Interviewer: A tryptophan sits in a loop at this site, on a DUF1643 domain-containing protein from Vibrio. The target sequence is: MAIQVDRTIEVSAEFSNDTEQSLRFSLTKAWGNGEKKALFILLNPSKADIVRMDNTFANVVNYCVDANFDAVTVVNLFPYRATEPKDLAGKYDLGLSENIKVFQRELELANEVFIAWGTEHKKYSQAKKRFESVLKERANGKRISCWYDEKGNYPKHLRILGKNWVNKDYQFVFESVT

The starting minibinder is: VEDIVVAIATADVRIERSPDGNLVRVTVRLRISLNSESSNESKVIRLFLEISDEFEDFFRRRF

Backbone model:
């Protein structure tokens, strides 16, 4: 009796058109045969993980496999590939137009949305307001969720995945501008 | 009796520029087909997973 195993794995990313690829707008991994796709919205891509495995993306992919997704895309509030969060200073406006266009495209393709940009609501508030406005306008009833820690802090960043954290509906923080 | 595994792996790499020239998309697609006359299914599956893991590690280091 012959055993046959066929698998297709696809990884793709969209970068700025510069020699250093300083901005990353999306990172997608697809492994399943179906069409169930997750979209995760993080803070920014990390350049410091070139030598080590990127724990954040691994946590995202592992969750999506366990939750029976077929693919995941990560987009970010800020596309700049910073080594540390402090390196975002002065870079908040880089690639904003392209970043929002990529986010809107990926939101339309996704079946579920996950917010994981960190719990400090006042920090980066202009970018977060912008992303919340797009979600309110264009998510079209899709589930939007995030992780809450034991004290109710949300949305948790997934660099570390807490043992007792729970995934629940995301509660919008910023008022819509009419 | 020895187990025989025939594996075919292909990698397709595409680099695409957006029409306005502002974005570059890099795509790597890995297809792995394993055919085996082996009676040991878990051994074949384990080999497949190892190949997939090495490919993902390589790609992750590039992105």
């Amino acid at each position: 009796m012959a055993i046959q195993v066929d698998r297709t794995i696809e990884v793709s990313a969209e970068f700025s058109n510069d020699t250093e690829q300083s901005l990353r707008f999306s990172l997608t991994k697809a492994w399943g045969n179906g069409e169930k796709k997750a979209l995760f919205i993080l803070l920014n891509p990390s350049k410091a993980d070139i030598v080590r495995m990127d724990n954040t993306f691994a946590n995202v992919v592992n969750y999506c496999v366990d939750a029976n997704f077929d693919a995941v895309t990560v987009v970010n509030l800020f596309p700049y590939r910073a080594t540390e969060p402090k390196d975002l200073a002065g870079k908040y406006d880089l690639g904003l137009s392209e970043n929002i266009k990529v986010f809107q495209r990926e939101l339309e393709l996704a079946n579920e949305v996950f917010i994981a940009w960190g719990t400090e609501h006042k920090k980066y508030s202009q970018a977060k307001k912008r992303f919340e406005s797009v979600l309110k306008e264009r998510a079209n009833g899709k589930r939007i969720s995030c992780w809450y820690d034991e004290k109710g802090n949300y949305p948790k960043h997934l660099r570390i995945l807490g043992k007792n954290w729970v995934n629940k509906d995301y509660q919008f923080v910023f008022e819509s501008v009419t | 009796v020895e187990d025989i595994v025939v594996a075919i792996a292909t990698a397709d790499v595409r680099i695409e520029r957006s029409p306005d020239g502002n974005l570059v998309r890099v795509t790597v697609r890995l297809r792995i087909s394993l055919n085996s006359e082996s009676s040991n299914e878990s051994k074949v599956i384990r080999l497949f997973l190892e190949i997939s893991d090495e490919f993902e590690d390589f790609f992750r280091r590039r992105f």

How do they meet?

Designer: The binder's second strand pairs with the target's from Ile3 to Phe15, and its helix lies alongside. Every structure and outcome here is a computed prediction, unconfirmed by experiment. Each round is compared with the parent, the best design so far.

Interviewer: The first round makes the substitutions D57N and R60N. What happens?

Designer: The design is expected to bind about as well as the parent, which stays. In the binder's helix, Arg60 rests against target Met53, whereas Asn60 only grazes it. Asn57 grazes it too, where Asp57 had no lasting contact. Neither charge appears essential.

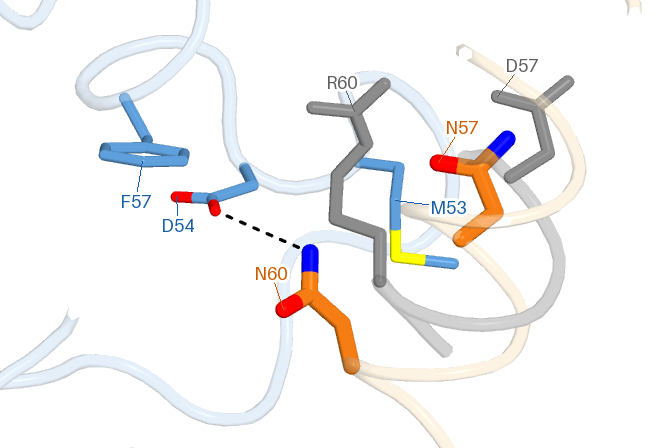
D57N and R60N near target Met53, Asp54 and Phe57, with old side chains gray, new ones orange and target residues blue. These views use one predicted model apiece and draw its polar contacts as dashes; only those that persist from model to model count as bonds in the text.

Interviewer: What about V6G with R60L?

Designer: This is expected to be a stronger binder, and becomes the parent. Binder loop position 6 has no stable contact either way, and Leu60 leaves target Met53 to brush Val11. Elsewhere, binder Glu37, Ile45 and Phe48 gain contact with target Ala2, Val65 and Asp6, respectively. The binder may settle differently, but neither substitution can be credited alone.

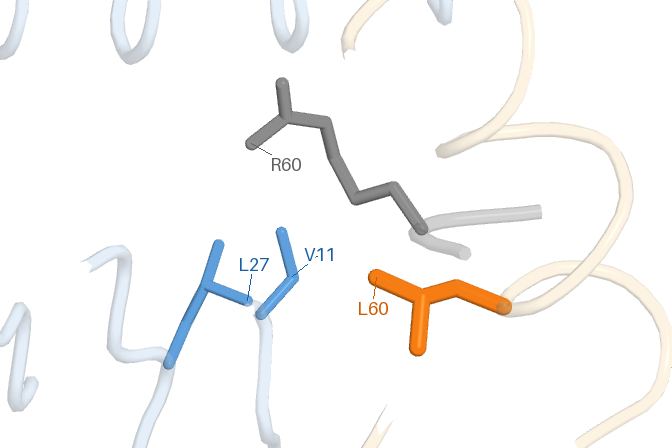
R60L near target Val11 and Leu27, with the old binder laid onto the new pose.

Interviewer: And E37T with F63N?

Designer: Predicted binding holds level, so the parent stays. Both are binder loop positions. Thr37 meets target Ala2 as Glu37 did. Phe63 only skims target Phe15, Gln21 and Arg81, and Asn63 skims just Gln21, so there was probably little to lose.

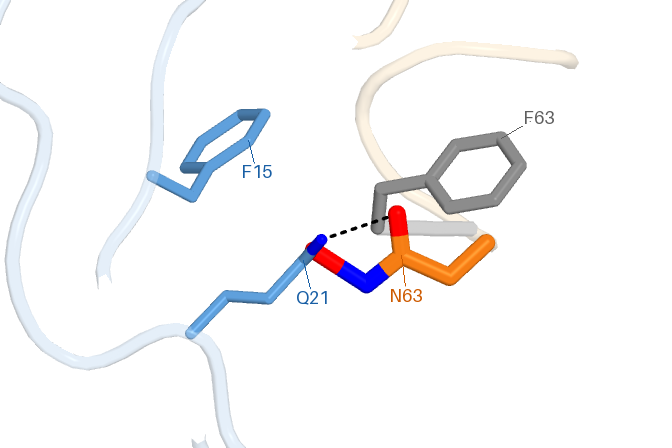
F63N beside target Phe15 and Gln21.

Interviewer: How do R29K and I32R fare?

Designer: A weaker binder is expected, and both are dropped. On the pairing strand, Lys29 keeps the contact with target Thr8 but loses Arg29's salt bridge to target Glu10. Arg32 preserves the backbone bond to target Arg7, while binder Phe48 loses contact with target Val5 and Asp6. The missing bridge, or a charge replacing hydrophobic Ile32, could be responsible.

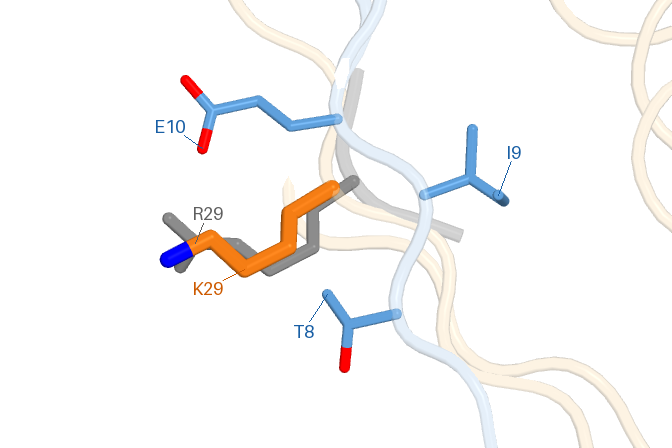
R29K opposite target Thr8, Ile9 and Glu10.

Interviewer: Further along that strand, N35L and S36V?

Designer: The pair is expected to be neither stronger nor weaker, and is not kept. Leu35 lies against target Ala2, Ile3 and Gln4, which Asn35 only brushed. Val36 retains serine's backbone bond to target Ile3. Added contact does not always improve a prediction.

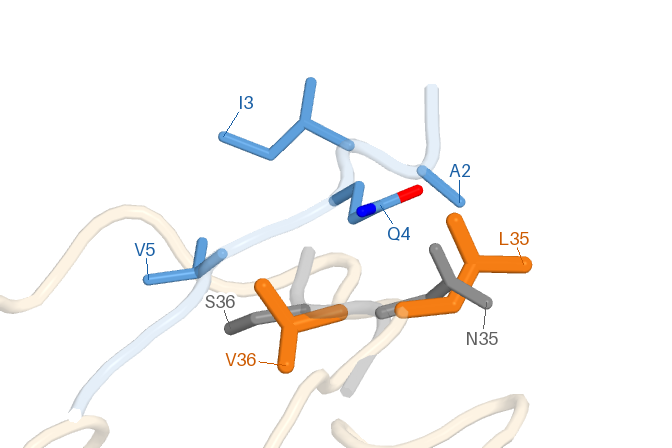
N35L and S36V along target Ala2, Ile3, Gln4 and Val5.

Interviewer: What do L30F and D53E do?

Designer: They leave expected binding about the same, and the parent stands. Binder Phe30 keeps the backbone bond to target Ile9 and adds side-chain contact with it. In the helix, Glu53 forms the same salt bridge to target Lys29 as Asp53, so either acid seems to serve.

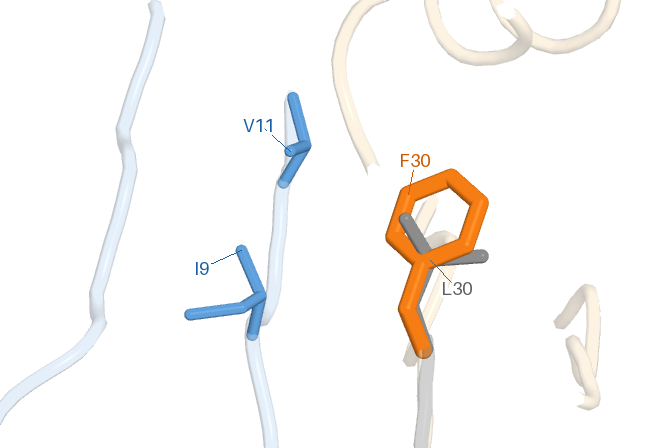
L30F beside target Ile9 and Val11.

Interviewer: Then V5A with L23K?

Designer: No real change is predicted, and neither is carried forward. Binder loop position 5 makes no lasting contact. On the strand, Leu23 lies against target Phe25 and Glu98. Lys23 keeps both, reaches target Val102 and forms a salt bridge with Glu98. Its carbon chain plausibly stands in for leucine, with little gained from the charge.

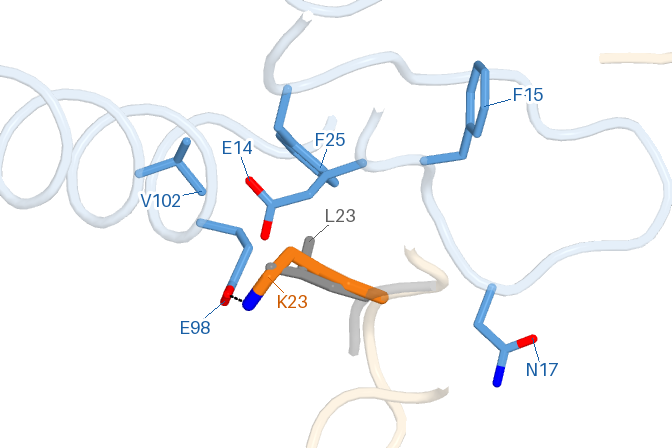
L23K among target Phe25, Glu98 and Val102.

Interviewer: What does L30V do by itself?

Designer: It gives what is expected to be a stronger binder, the new parent. The backbone bond to target Ile9 persists. Binder Phe63 gains contact with target Phe15, while binder Ser52 loses a hydrogen bond to target Lys29. Contacts don't clearly explain the gain. Valine branches near the backbone and favors strands more than leucine or phenylalanine, so it may steady the pairing.

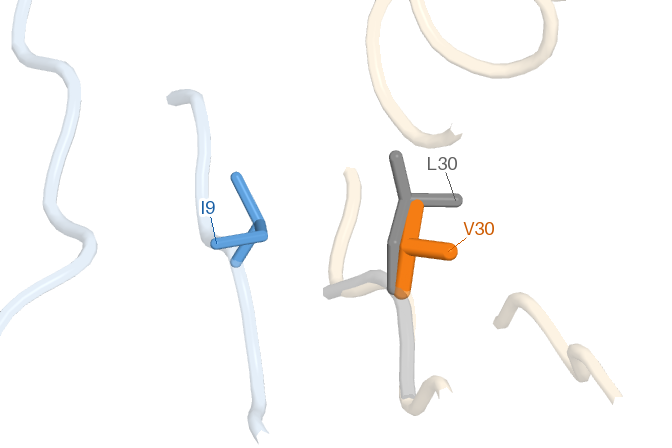
L30V beside target Ile9.

Interviewer: How about R31N and I45N?

Designer: That design is expected to be a weaker binder and is set aside. On the strand, Asn31 hydrogen-bonds to target Thr8, which Arg31 only grazed. In the helix, Asn45 bonds to target Arg7 but gives up Ile45's contact with target Trp31 and Val65. Binder Arg46 also loses target Val65 and its salt bridge to Asp66, and binder Phe48 loses target Ile9. The new hydrogen bonds probably cannot repay an uncovered hydrophobic patch, though the substitutions aren't separated.

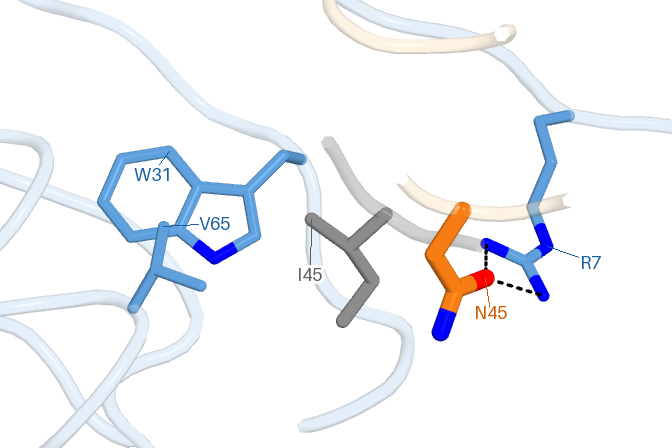
I45N near target Arg7, Trp31 and Val65.

Interviewer: And N22K with R29P?

Designer: Expect a weaker binder; the parent remains. In a binder loop, Lys22 keeps the backbone bond to target Asn17 and trades a hydrogen bond to target Glu98 for a salt bridge. Pro29 only skims target Thr8, Ile9 and Glu10. Proline lacks a backbone NH and suits strands poorly, and, like lysine here, it loses the Glu10 bridge. That makes it the likelier cause.

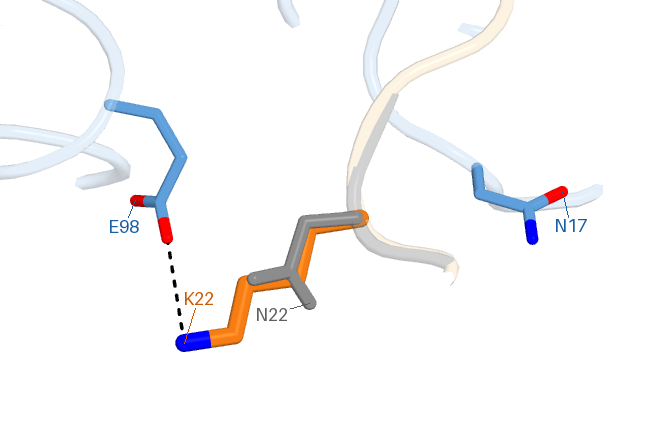
N22K beside target Asn17 and Glu98.

Interviewer: What comes of S36V with S42K?

Designer: Together they are expected to make a stronger binder, which becomes the parent. Val36 keeps the backbone bond to target Ile3 and now touches Val5. In the helix, Ser42 hardly reached target Val65, whereas the longer Lys42 lies across Val65 and Asp66 and hydrogen-bonds to the Asp66 backbone. Binder Asp53 and Leu60 also gain contact with target Arg52 and Ile50, respectively. S36V brought no gain alongside N35L, which hints at lysine's importance, but the parent differed then.

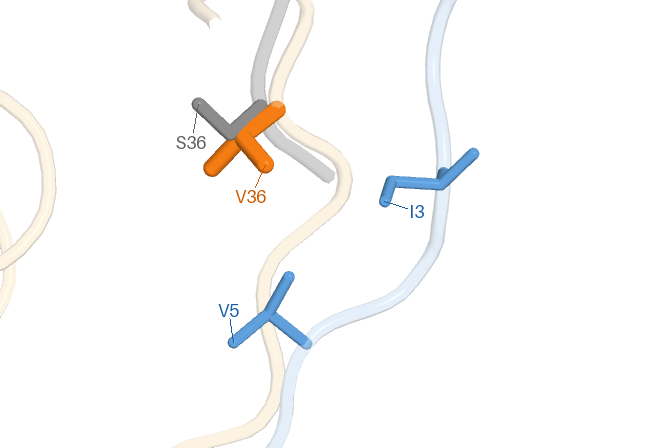
S36V beside target Ile3 and Val5.

Interviewer: Suppose N22K is paired with L23T?

Designer: Expected binding is much the same, so neither is adopted. Lys22 again forms a salt bridge with target Glu98. Thr23 keeps target Phe25 but exchanges Glu98 for a hydrogen bond to target Glu14, while binder Arg25 loses its close contact with Glu14. The tolerance of N22K here supports suspecting proline earlier.

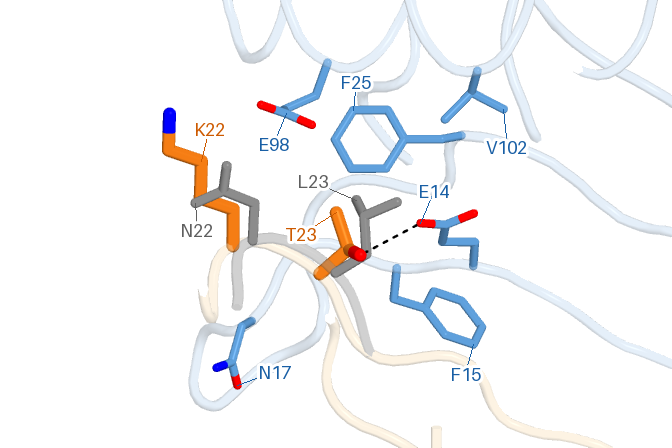
N22K and L23T near target Glu14, Asn17, Phe25 and Glu98.

Interviewer: What about N35Q and F59L?

Designer: The expectation is a weaker binder, so both are discarded. Gln35 brushes target Ile3 and Gln4 just as Asn35 did, and helix position 59 has no stable target contact either way. Local contacts don't explain the decline. Elsewhere, binder Val36, Arg46 and Asp53 lose contacts with target Val5, Asn62 and Arg52, respectively, so perhaps Phe59 supports the binder's own fold.

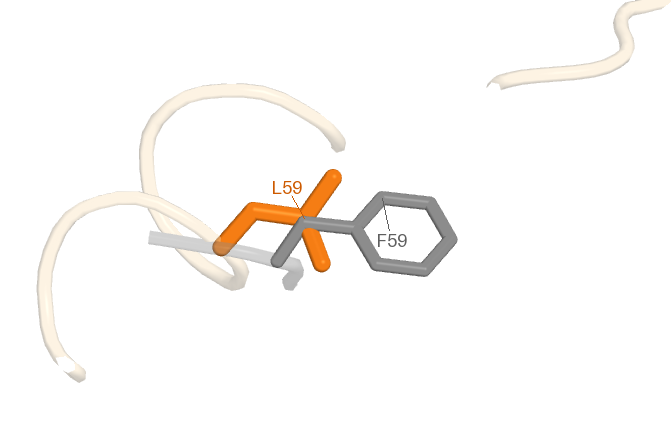
F59L, with no target residue close enough to be drawn.

Interviewer: And L34F with S52T?

Designer: This pair is expected to yield a weaker binder, and the parent stays. On the strand, Phe34 keeps the backbone bond to target Val5 and adds side-chain contact, but binder Val36 loses its own contact with Val5. In the helix, Thr52 trades serine's contact with target Ile9 for Val11 and a hydrogen bond to target Lys29. Binder Lys42 also loses target Asp66. The extra bulk may displace useful contacts.

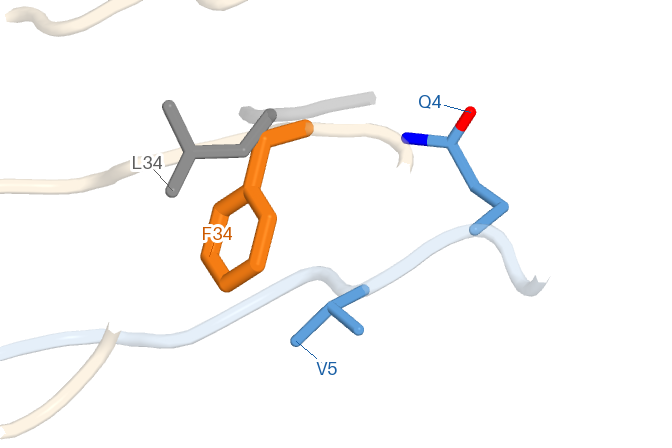
L34F beside target Gln4 and Val5.

Interviewer: What happens with L23A and F48N?

Designer: It is expected to be a much weaker binder, and is rejected. The prediction cannot place it reliably, so the new contacts are unknown. In the parent, Leu23 covers target Phe25 and Glu98, and the helix's Phe48 spans target Val5, Asp6, Arg7 and Ile9. Since position 23 tolerated lysine and threonine, losing the aromatic ring is the likelier cause, though alanine may also be too small.

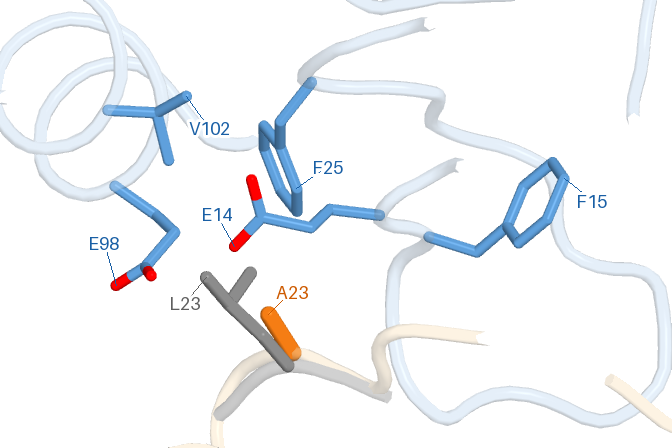
L23A near target Phe25, Glu98 and Val102.

Interviewer: Which design is best overall?

Designer: The one carrying V6G, R60L, L30V, S36V and S42K. It is expected to be a far stronger binder than the start, with a confidently modelled interface. Its sequence is: VEDIVGAIATADVRIERSPDGNLVRVTVRVRISLNVESSNEKKVIRLFLEISDEFEDFFLRRF

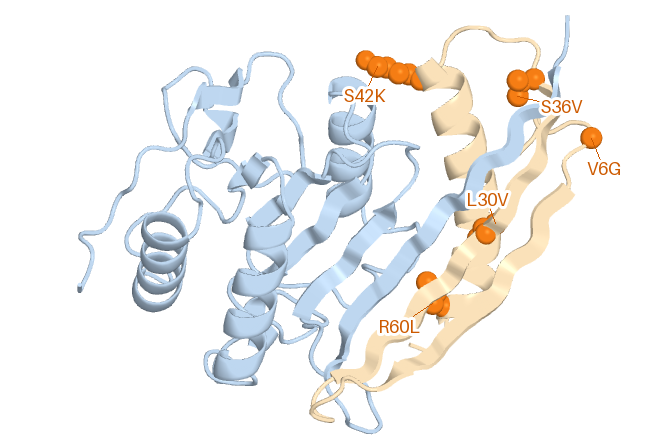
The final complex, with the target pale blue, the binder pale orange and side chains that differ from the start as orange spheres.

Interviewer: So what does this target want?

Designer: The predictions favor an unbroken binder strand paired with target Ile3 through Phe15. Valine suits binder position 30, the only substitution isolated, and fits at 36. Binder Arg25 and Arg29 complement target Glu14 and Glu10.

On the helix, they favor hydrophobic Ile45 against target Trp31 and Val65, and aromatic Phe48 over target Val5 and Ile9. Long, basic side chains at binder positions 42 and 46 reach target Asp66, while acids at 53 and 56 meet target Lys29. Binder positions 22 and 23 seem more forgiving.

They argue against proline in the strand, small polar residues at 45 or 48, and added bulk at 34 and 52 together, though each warning comes from paired substitutions.